A lysine on a helix of the target, a DUF4248 domain-containing protein, stood out at the binding site, where the starting nanobody met it with a salt bridge, backbone hydrogen bonds and side-chain packing. All structures and effects on binding described here were computed, not measured.

Target sequence: MQENEVKKSAITINDYYAKLSKKEKSQILGYLITHYGFRYNTIQQKLTGKSDFNPRDLLVVKTVIKEDLWRSN

Starting nanobody: QLQLVESGGGLVQAGGSLRLSCTASGSVDVTGWFRQGPGKEREFVASISVKSGQTYYVDSVKGRFTISRDNAKNTLYLQMNSLKSEDTAVYYCAADQELRGRIEIHWGKGTRVTVSS

Folding the sequences together gives this model.
Amino acid sequence: MQENEVKKSAITINDYYAKLSKKEKSQILGYLITHYGFRYNTIQQKLTGKSDFNPRDLLVVKTVIKEDLWRSN
Amino acid sequence: QLQLVESGGGLVQAGGSLRLSCTASGSVDVTGWFRQGPGKEREFVASISVKSGQTYYVDSVKGRFTISRDNAKNTLYLQMNSLKSEDTAVYYCAADQELRGRIEIHWGKGTRVTVSS
């Protein structure tokens, strides 16, 4: 069944981020800052839709989300 | 459905060179390479924007790796020089078909690179 693949493909990064809890938002932000060197204000503005992603940021952030890399405990 | 086919992996001595290729079956907006070494998570290596040609590299490969693209062949390349044992990994081609669209990333099956000392 491919419903999960279609569901993730049907939303944007901004929509995905908006649905996360406060704890989850802090966790994914921490992951992106620690692993990819994003600055907090910059990545927060991109994730909330207040500024655009460049192509590298898109590839990285979509990969982190699609593969659930930030959810490791 | 977009398909990505990598080639060019193999066994090489430290200090040597390899060139990886990835051919896409359809149009892509940004494409790049990730790698996964033994016991490690998949990590970003390099990317190139199809429209602008802008390139990005992880710091550990700057000056040694060069990403490039042949648009006529819809083919992505990674020239890897001065290879180190730390570069040993399965290298995955990745592509995004929509810069502002839905979360969608396509992967190839990967090509293994082994750097011997």
């Amino acid at each position: 069944m491919q419903e999960n693949e279609v569901k993730k493909s049907a939303i944007t990064i901004n929509d995905y981020y908006a649905k996360l809890s406060k704890k989850e938002k802090s966790q994914i932000l921490g992951y992106l800052i620690t692993h990819y060197g994003f600055r907090y204000n910059t990545i927060q503005q991109k994730l909330t839709g207040k500024s655009d992603f460049n192509p590298r940021d898109l590839l990285v952030v979509k990969t982190v989300i699609k593969e659930d890399l930030w959810r490791s405990n | 459905q977009l398909q990505l086919v990598e080639s060019g992996g193999g066994l090489v001595q430290a200090g040597g060179s390899l060139r990886l290729s990835c051919t896409a079956s359809g149009s892509v907006d940004v494409t790049g390479w990730f790698r996964q070494g033994p016991g490690k998570e998949r990590e970003f290596v390099a990317s190139i924007s199809v429209k602008s040609g802008q390139t990005y590299y992880v710091d550990s490969v700057k000056g040694r790796f060069t990403i490039s693209r042949d648009n006529a062949k819809n083919t992505l390349y990674l020239q890897m020089n001065s290879l180190k044992s730390e570069d040993t990994a399965v290298y995955y081609c990745a592509a995004d078909q929509e810069l502002r669209g839905r979360i969608e990333i396509h992967w190839g099956k990967g090509t293994r690179v082994t750097v011997s000392s």

Numbering is sequential along each chain and follows no antibody scheme. Each round altered the running best, and its swaps were kept only where stated.

Round 1 paired G32A, just after CDR1, with R100N in CDR3 and scored level with the starting design. Where the old residues had only grazed the target, Ala32 packed against its Leu59 and the Asn100 backbone hydrogen-bonded to its Lys62. These added contacts brought no net predicted benefit.

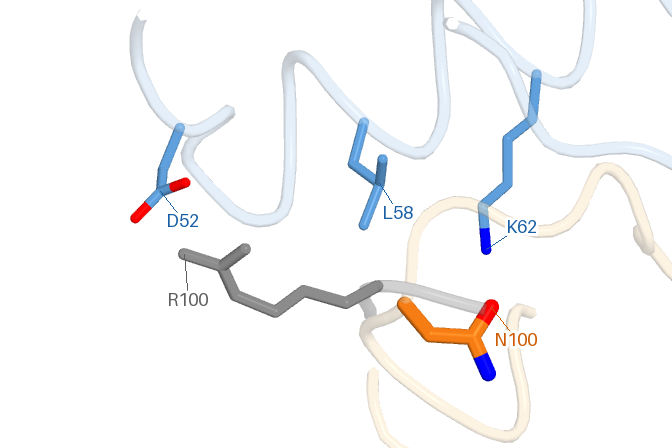
R100N near target Asp52, Leu58 and Lys62, with the old side chain gray, the new one orange and target residues blue. The close-ups each come from a single predicted structure, whose polar contacts are dashed; the text goes by what most predictions agree on, which may be fewer bonds.

In round 2, V30F in CDR1 and D96Y in CDR3 were predicted to be severely damaging. Binder Val30 had rested on target Pro55, and Asp96 had supplied the salt bridge to target Lys62. The variant could not be placed reliably, perhaps because of the lost charge, the added aromatic bulk or both.

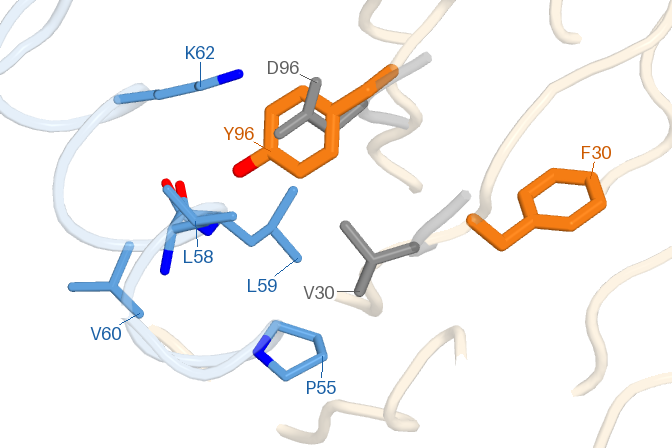
D96Y and V30F overlaid on the earlier pose, near target Pro55, Leu59 and Lys62.

Round 3 introduced T55I and Y56R at the end of CDR2; the variant scored above the starting design and became the running best. Binder Tyr56 had simply leaned on the target's Arg56. The new arginine kept that contact and reached further across the target, forming a salt bridge with Asp57, a hydrogen bond to the Tyr36 backbone and packing against Phe38. The Ile55 backbone and binder Ser47 also gained hydrogen bonds to target Arg56. A long, positive side chain appeared to suit this patch, although neither swap was tested alone.

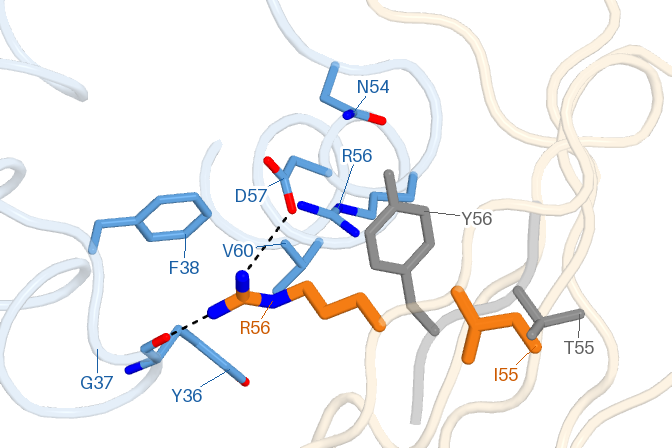
Y56R and T55I beside target Tyr36, Phe38, Arg56 and Asp57.

The CDR3 swaps R102A and I105A, in round 4, scored far below the running best. Binder Arg102 had contacted target Ala10 and Lys62, while Ile105 had covered Leu59, Lys62 and Thr63 on the target helix. Trimming both to methyl groups probably removed needed packing, and no dependable pose emerged.

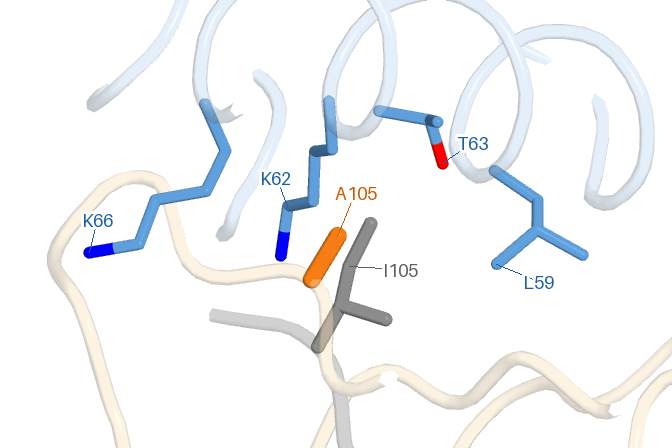
I105A facing target Leu59, Lys62, Thr63 and Lys66.

With T31E beside CDR1 and the reversion R56Y, the round 5 variant was predicted to bind more weakly. Binder position 31 only brushed target Leu59 either way. The restored tyrosine gave up the links to target Tyr36, Phe38 and Asp57, making it the likelier cause.

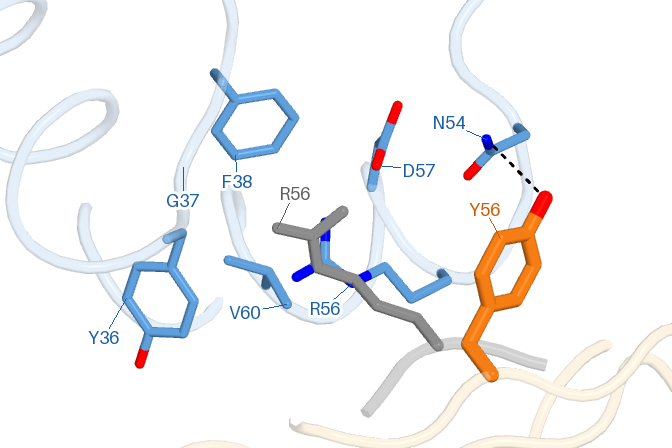
R56Y beside target Tyr36, Phe38, Arg56 and Asp57.

Round 6 placed A95R and I105R in CDR3 and scored far below the running best. Binder Ala95 had lain at the edge of target Leu59, with Ile105 directly against the helix. The complex was no longer modelled with confidence, plausibly because the arginines crowded this surface and brought positive charge near target Lys62.

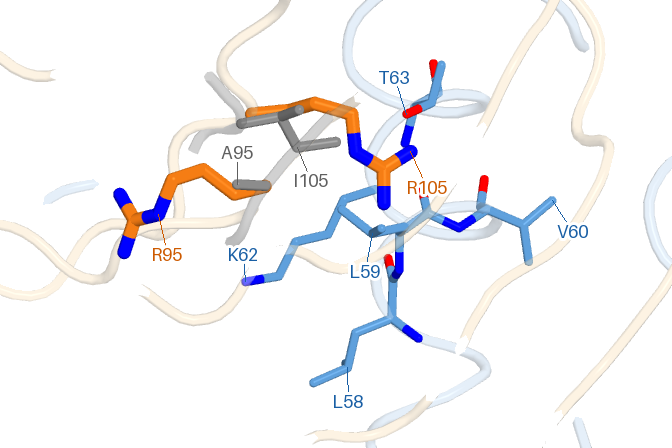
I105R and A95R overlaid on the earlier pose, near target Leu59, Lys62 and Thr63.

In round 7, G32R and the CDR3 swap L99V led to much weaker predicted binding. Binder Gly32 had sat close to target Leu59, and Leu99 had packed against target Pro55 and Leu58. No reliable pose was found; the space that had accepted alanine at position 32 may have been too small for arginine.

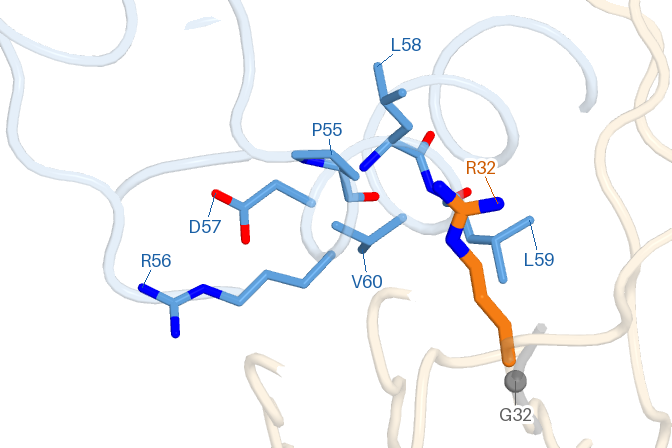
G32R overlaid on the earlier pose, near target Pro55, Arg56 and Leu59.

Round 8 combined S47T, just before CDR2, with G101F in CDR3, a pair predicted to be strongly damaging. Thr47 retained serine's hydrogen bond to the target Arg56 backbone and added packing against target Leu59, while Phe101, like glycine, made only glancing contacts. Binder Gln54 lost its hydrogen bond to target Asn54, but the contacts did not readily explain so large a drop.

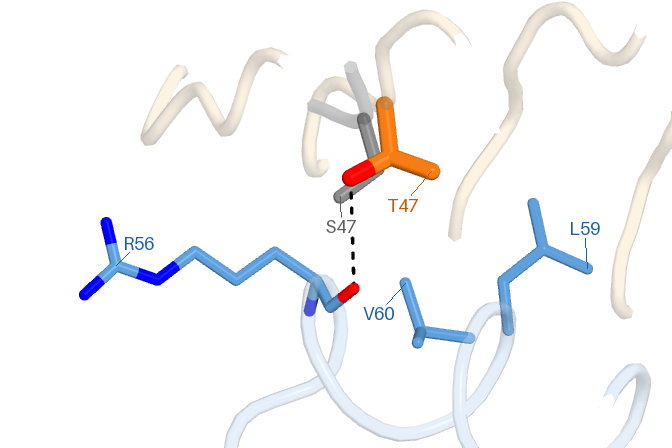
S47T next to target Arg56, Leu59 and Val60.

I55T and R102K were predicted to be tolerated in round 9, with no gain. Both binder positions hydrogen-bonded through their backbones, 55 to target Arg56 and 102 to target Lys62, and both bonds survived the change of side chain. This suggested that isoleucine had mattered less than arginine in round 3.

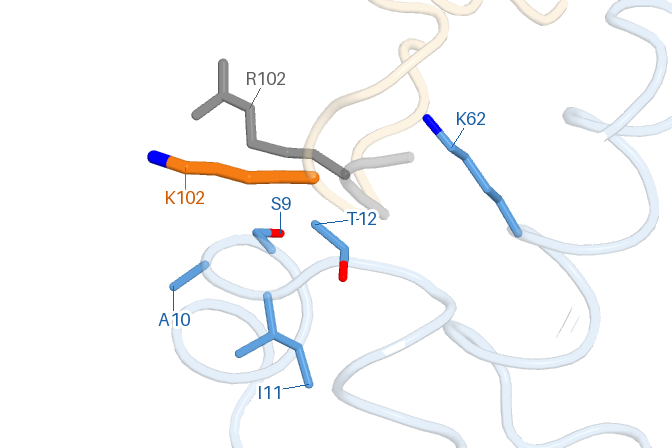
R102K alongside target Ser9, Ala10, Ile11 and Lys62.

Round 10, with E104D and I105Q in CDR3, scored far below the running best. The shorter Asp104 lost a marginal contact with target Lys62. Gln105 still lay against that lysine and hydrogen-bonded to target Thr63, but no longer covered Leu59. A polar bond seemed a poor substitute for isoleucine's nonpolar packing.

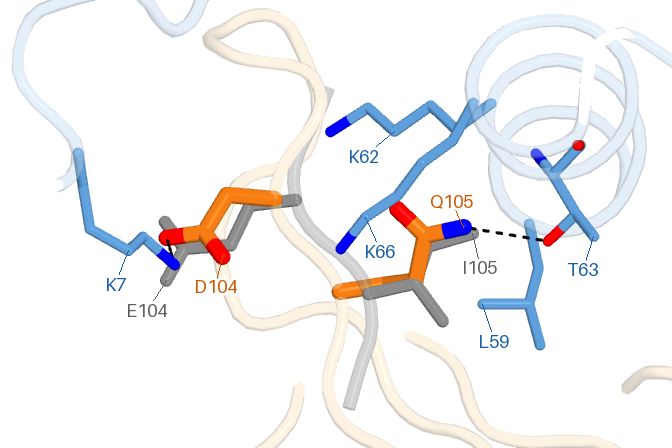
I105Q and E104D near target Lys7, Leu59, Lys62 and Thr63.

Round 11, with Q54E in CDR2 and E104I in CDR3, gave a variant predicted to bind more tightly, and both swaps were kept. Glu54 preserved the hydrogen bond to target Asn54, and position 104 still only skimmed target Lys62. Elsewhere, binder framework residue Arg42 gained a salt bridge with target Glu67. Negative charge near target Arg56 may have helped, but the local contacts left the cause open.

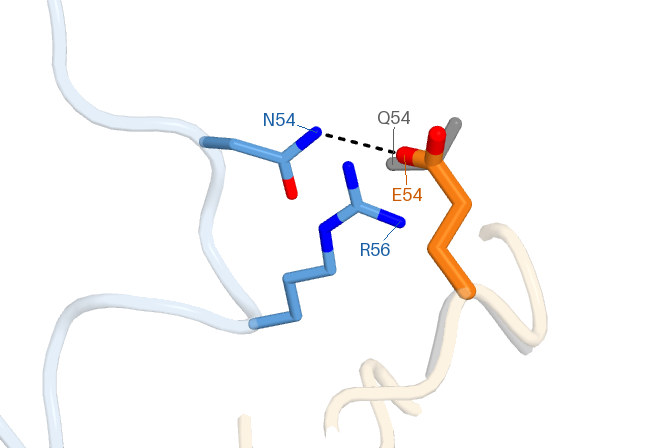
Q54E beside target Asn54 and Arg56.

In round 12, R56Y and the CDR3 swap I103W were predicted to be highly damaging. Binder Ile103 had paired backbone to backbone with target Ile11 and nestled among target residues including Ile13, Tyr16 and Ile65. The variant had no trustworthy pose. Tryptophan may have overfilled this hydrophobic pocket, compounding the loss of the binder's Arg56.

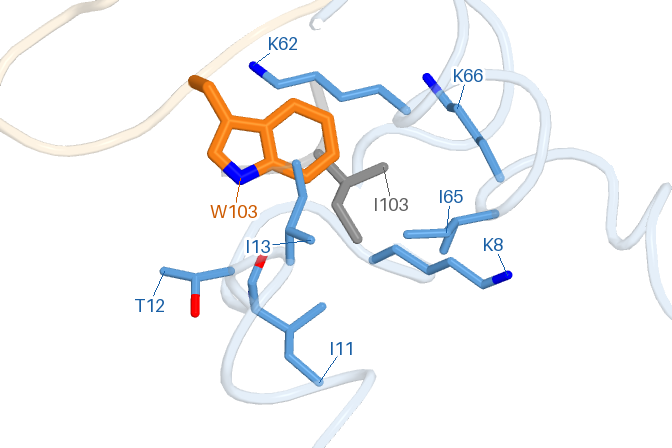
I103W overlaid on the earlier pose, among target Ile11, Ile13, Lys62 and Ile65.

S47R and I103Y scored far below the running best in round 13. Large side chains replaced both the small serine at the target Arg56 backbone and the isoleucine in the pocket, and the binder's placement became uncertain. Crowding at either site could have been responsible.

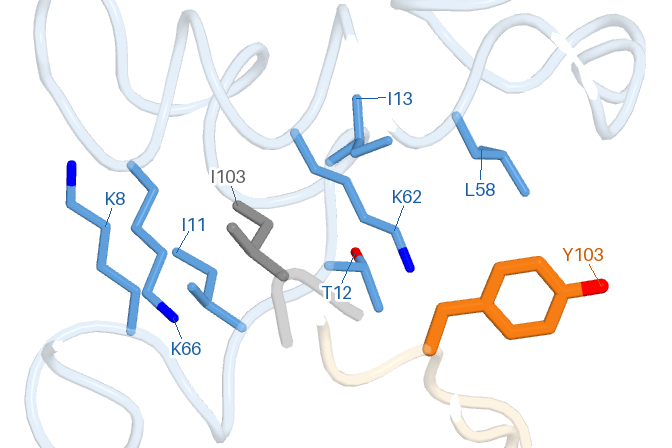
I103Y overlaid on the earlier pose, among target Ile11, Ile13, Leu58 and Lys62.

The round 14 variant, carrying S47E and I105Q, was predicted to bind far more weakly. Unlike the earlier Gln105 variant, it yielded no convincing pose. Replacing the hydrogen-bonding serine with a longer, charged residue may have added to the cost of losing isoleucine from the helix contact.

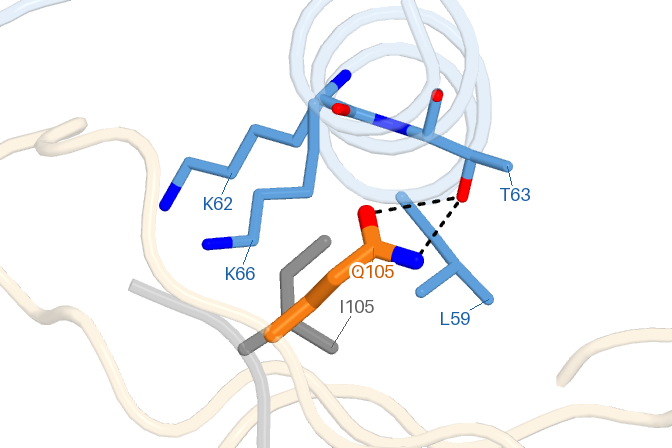
I105Q facing target Leu59, Lys62, Thr63 and Lys66.

Round 15 tested T31E with R102I and scored about the same as the running best. Glu31 remained at the fringe of target Leu59, while Ile102 kept the backbone hydrogen bond to target Lys62 and packed against target Ala10. Position 102 apparently needed no positive charge, and the tolerance of Glu31 pointed again to R56Y as the liability in round 5.

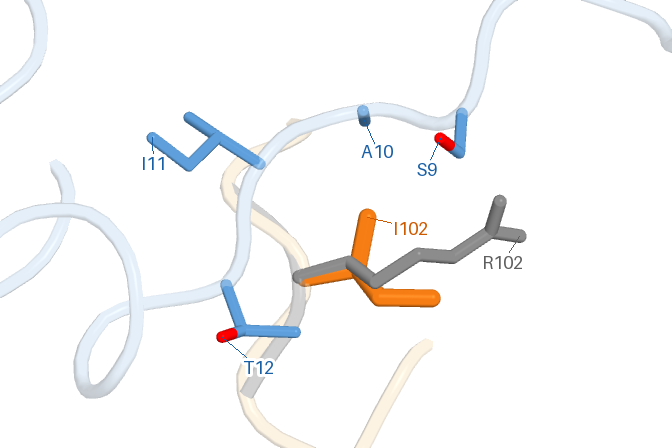
R102I alongside target Ser9, Ala10, Ile11 and Thr12.

In round 16, S49A in CDR2 and L99N in CDR3 were predicted to be advantageous and were carried forward. Ala49 packed against target Arg56, which serine had hardly reached, perhaps because a methyl group suited arginine's nonpolar stem. Asn99 gave up leucine's contact with target Pro55 and lay loosely near target Lys7. Binder Ile104 gained packing against that lysine while Ile105 left target Leu59, suggesting a small shift of CDR3. Neither swap could be credited alone.

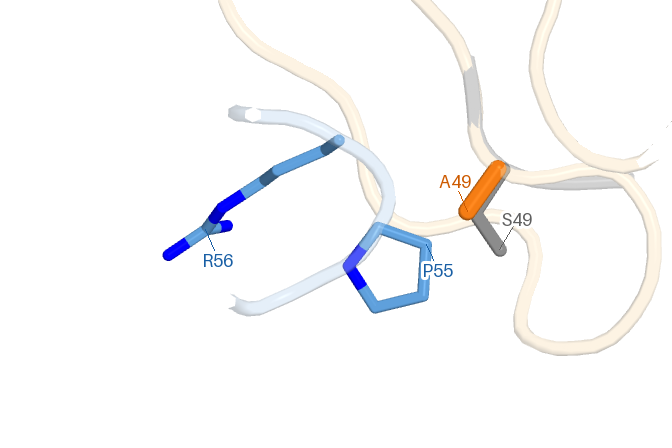
S49A next to target Pro55 and Arg56.

Round 17 paired S47T with G101P and scored far below the running best. Pro101 retained the backbone hydrogen bond that glycine now made with target Ile13, and Thr47 again pressed against target Leu59. The binder lost its salt bridge to target Glu67 and its packing against target Phe38. Threonine, shared with round 8, may have nudged the binder out of position, although replacing the flexible glycine could equally explain both results.

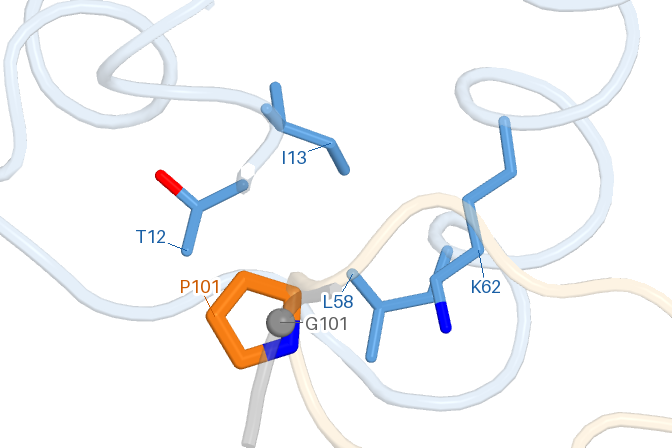
G101P near target Thr12, Ile13, Leu58 and Lys62.

S47Q and A95I, in round 18, were predicted to weaken binding greatly. Gln47 kept the bond to the target Arg56 backbone, and Ile95, like alanine, scarcely met target Leu59. Binder Glu54 switched from target Asn54 to a salt bridge with target Arg56, while binder Ile55 lost its backbone hydrogen bond and Arg42 its salt bridge. The extra bulk probably disturbed the wider fit.

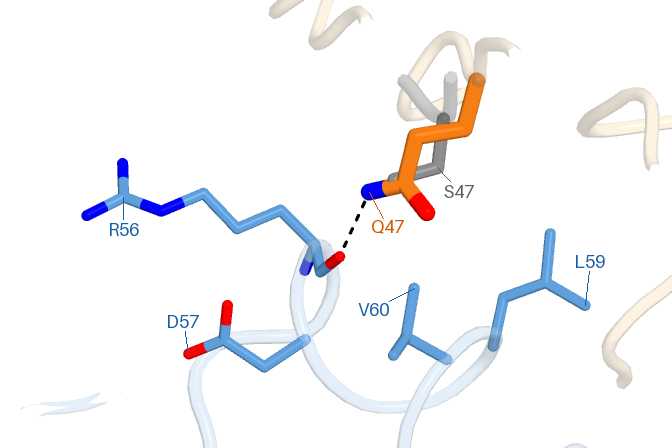
S47Q next to target Arg56, Asp57, Leu59 and Val60.

The best design overall came from round 16. It carried S49A, Q54E, T55I, Y56R, L99N and E104I and scored far above the start, with a confidently predicted interface.

Final nanobody: QLQLVESGGGLVQAGGSLRLSCTASGSVDVTGWFRQGPGKEREFVASIAVKSGEIRYVDSVKGRFTISRDNAKNTLYLQMNSLKSEDTAVYYCAADQENRGRIIIHWGKGTRVTVSS

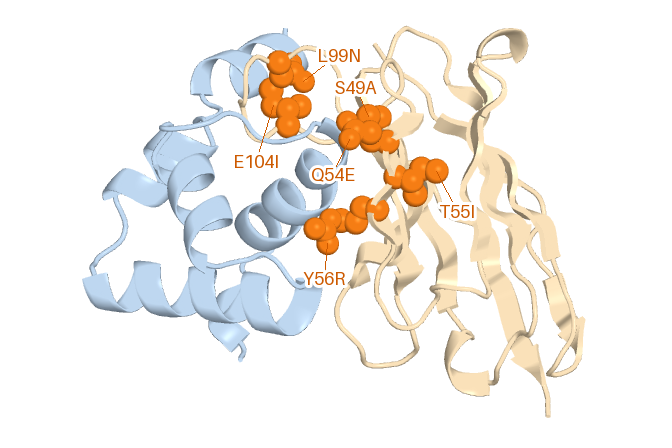
The final complex, with the target pale blue, the binder pale orange and side chains that differ from the start as orange spheres.

Overall, the predictions favored a binder that covered the target helix around Leu59 and Lys62 with closely fitting nonpolar groups, edged by complementary charges. In CDR3, this meant Ile103 in the pocket formed by target Ile11, Ile13, Tyr16 and Ile65, Ile105 against the helix, and Asp96 paired with target Lys62. Around CDR2, it meant an arginine at 56 reaching target Asp57, accompanied by Glu54 and a small Ala49. Binder Phe34, Phe44 and Trp107 supplied further packing but were never varied, while positions 55 and 102 bonded through their backbones and allowed some variety.

Because the swaps came in pairs, individual liabilities remained inferences. The predictions favored keeping binder Ser47, Ala95 and Gly101 and a small residue at 32, and avoiding aromatic rings at 30, 56, 96 and 103 and short, polar or charged side chains at 105.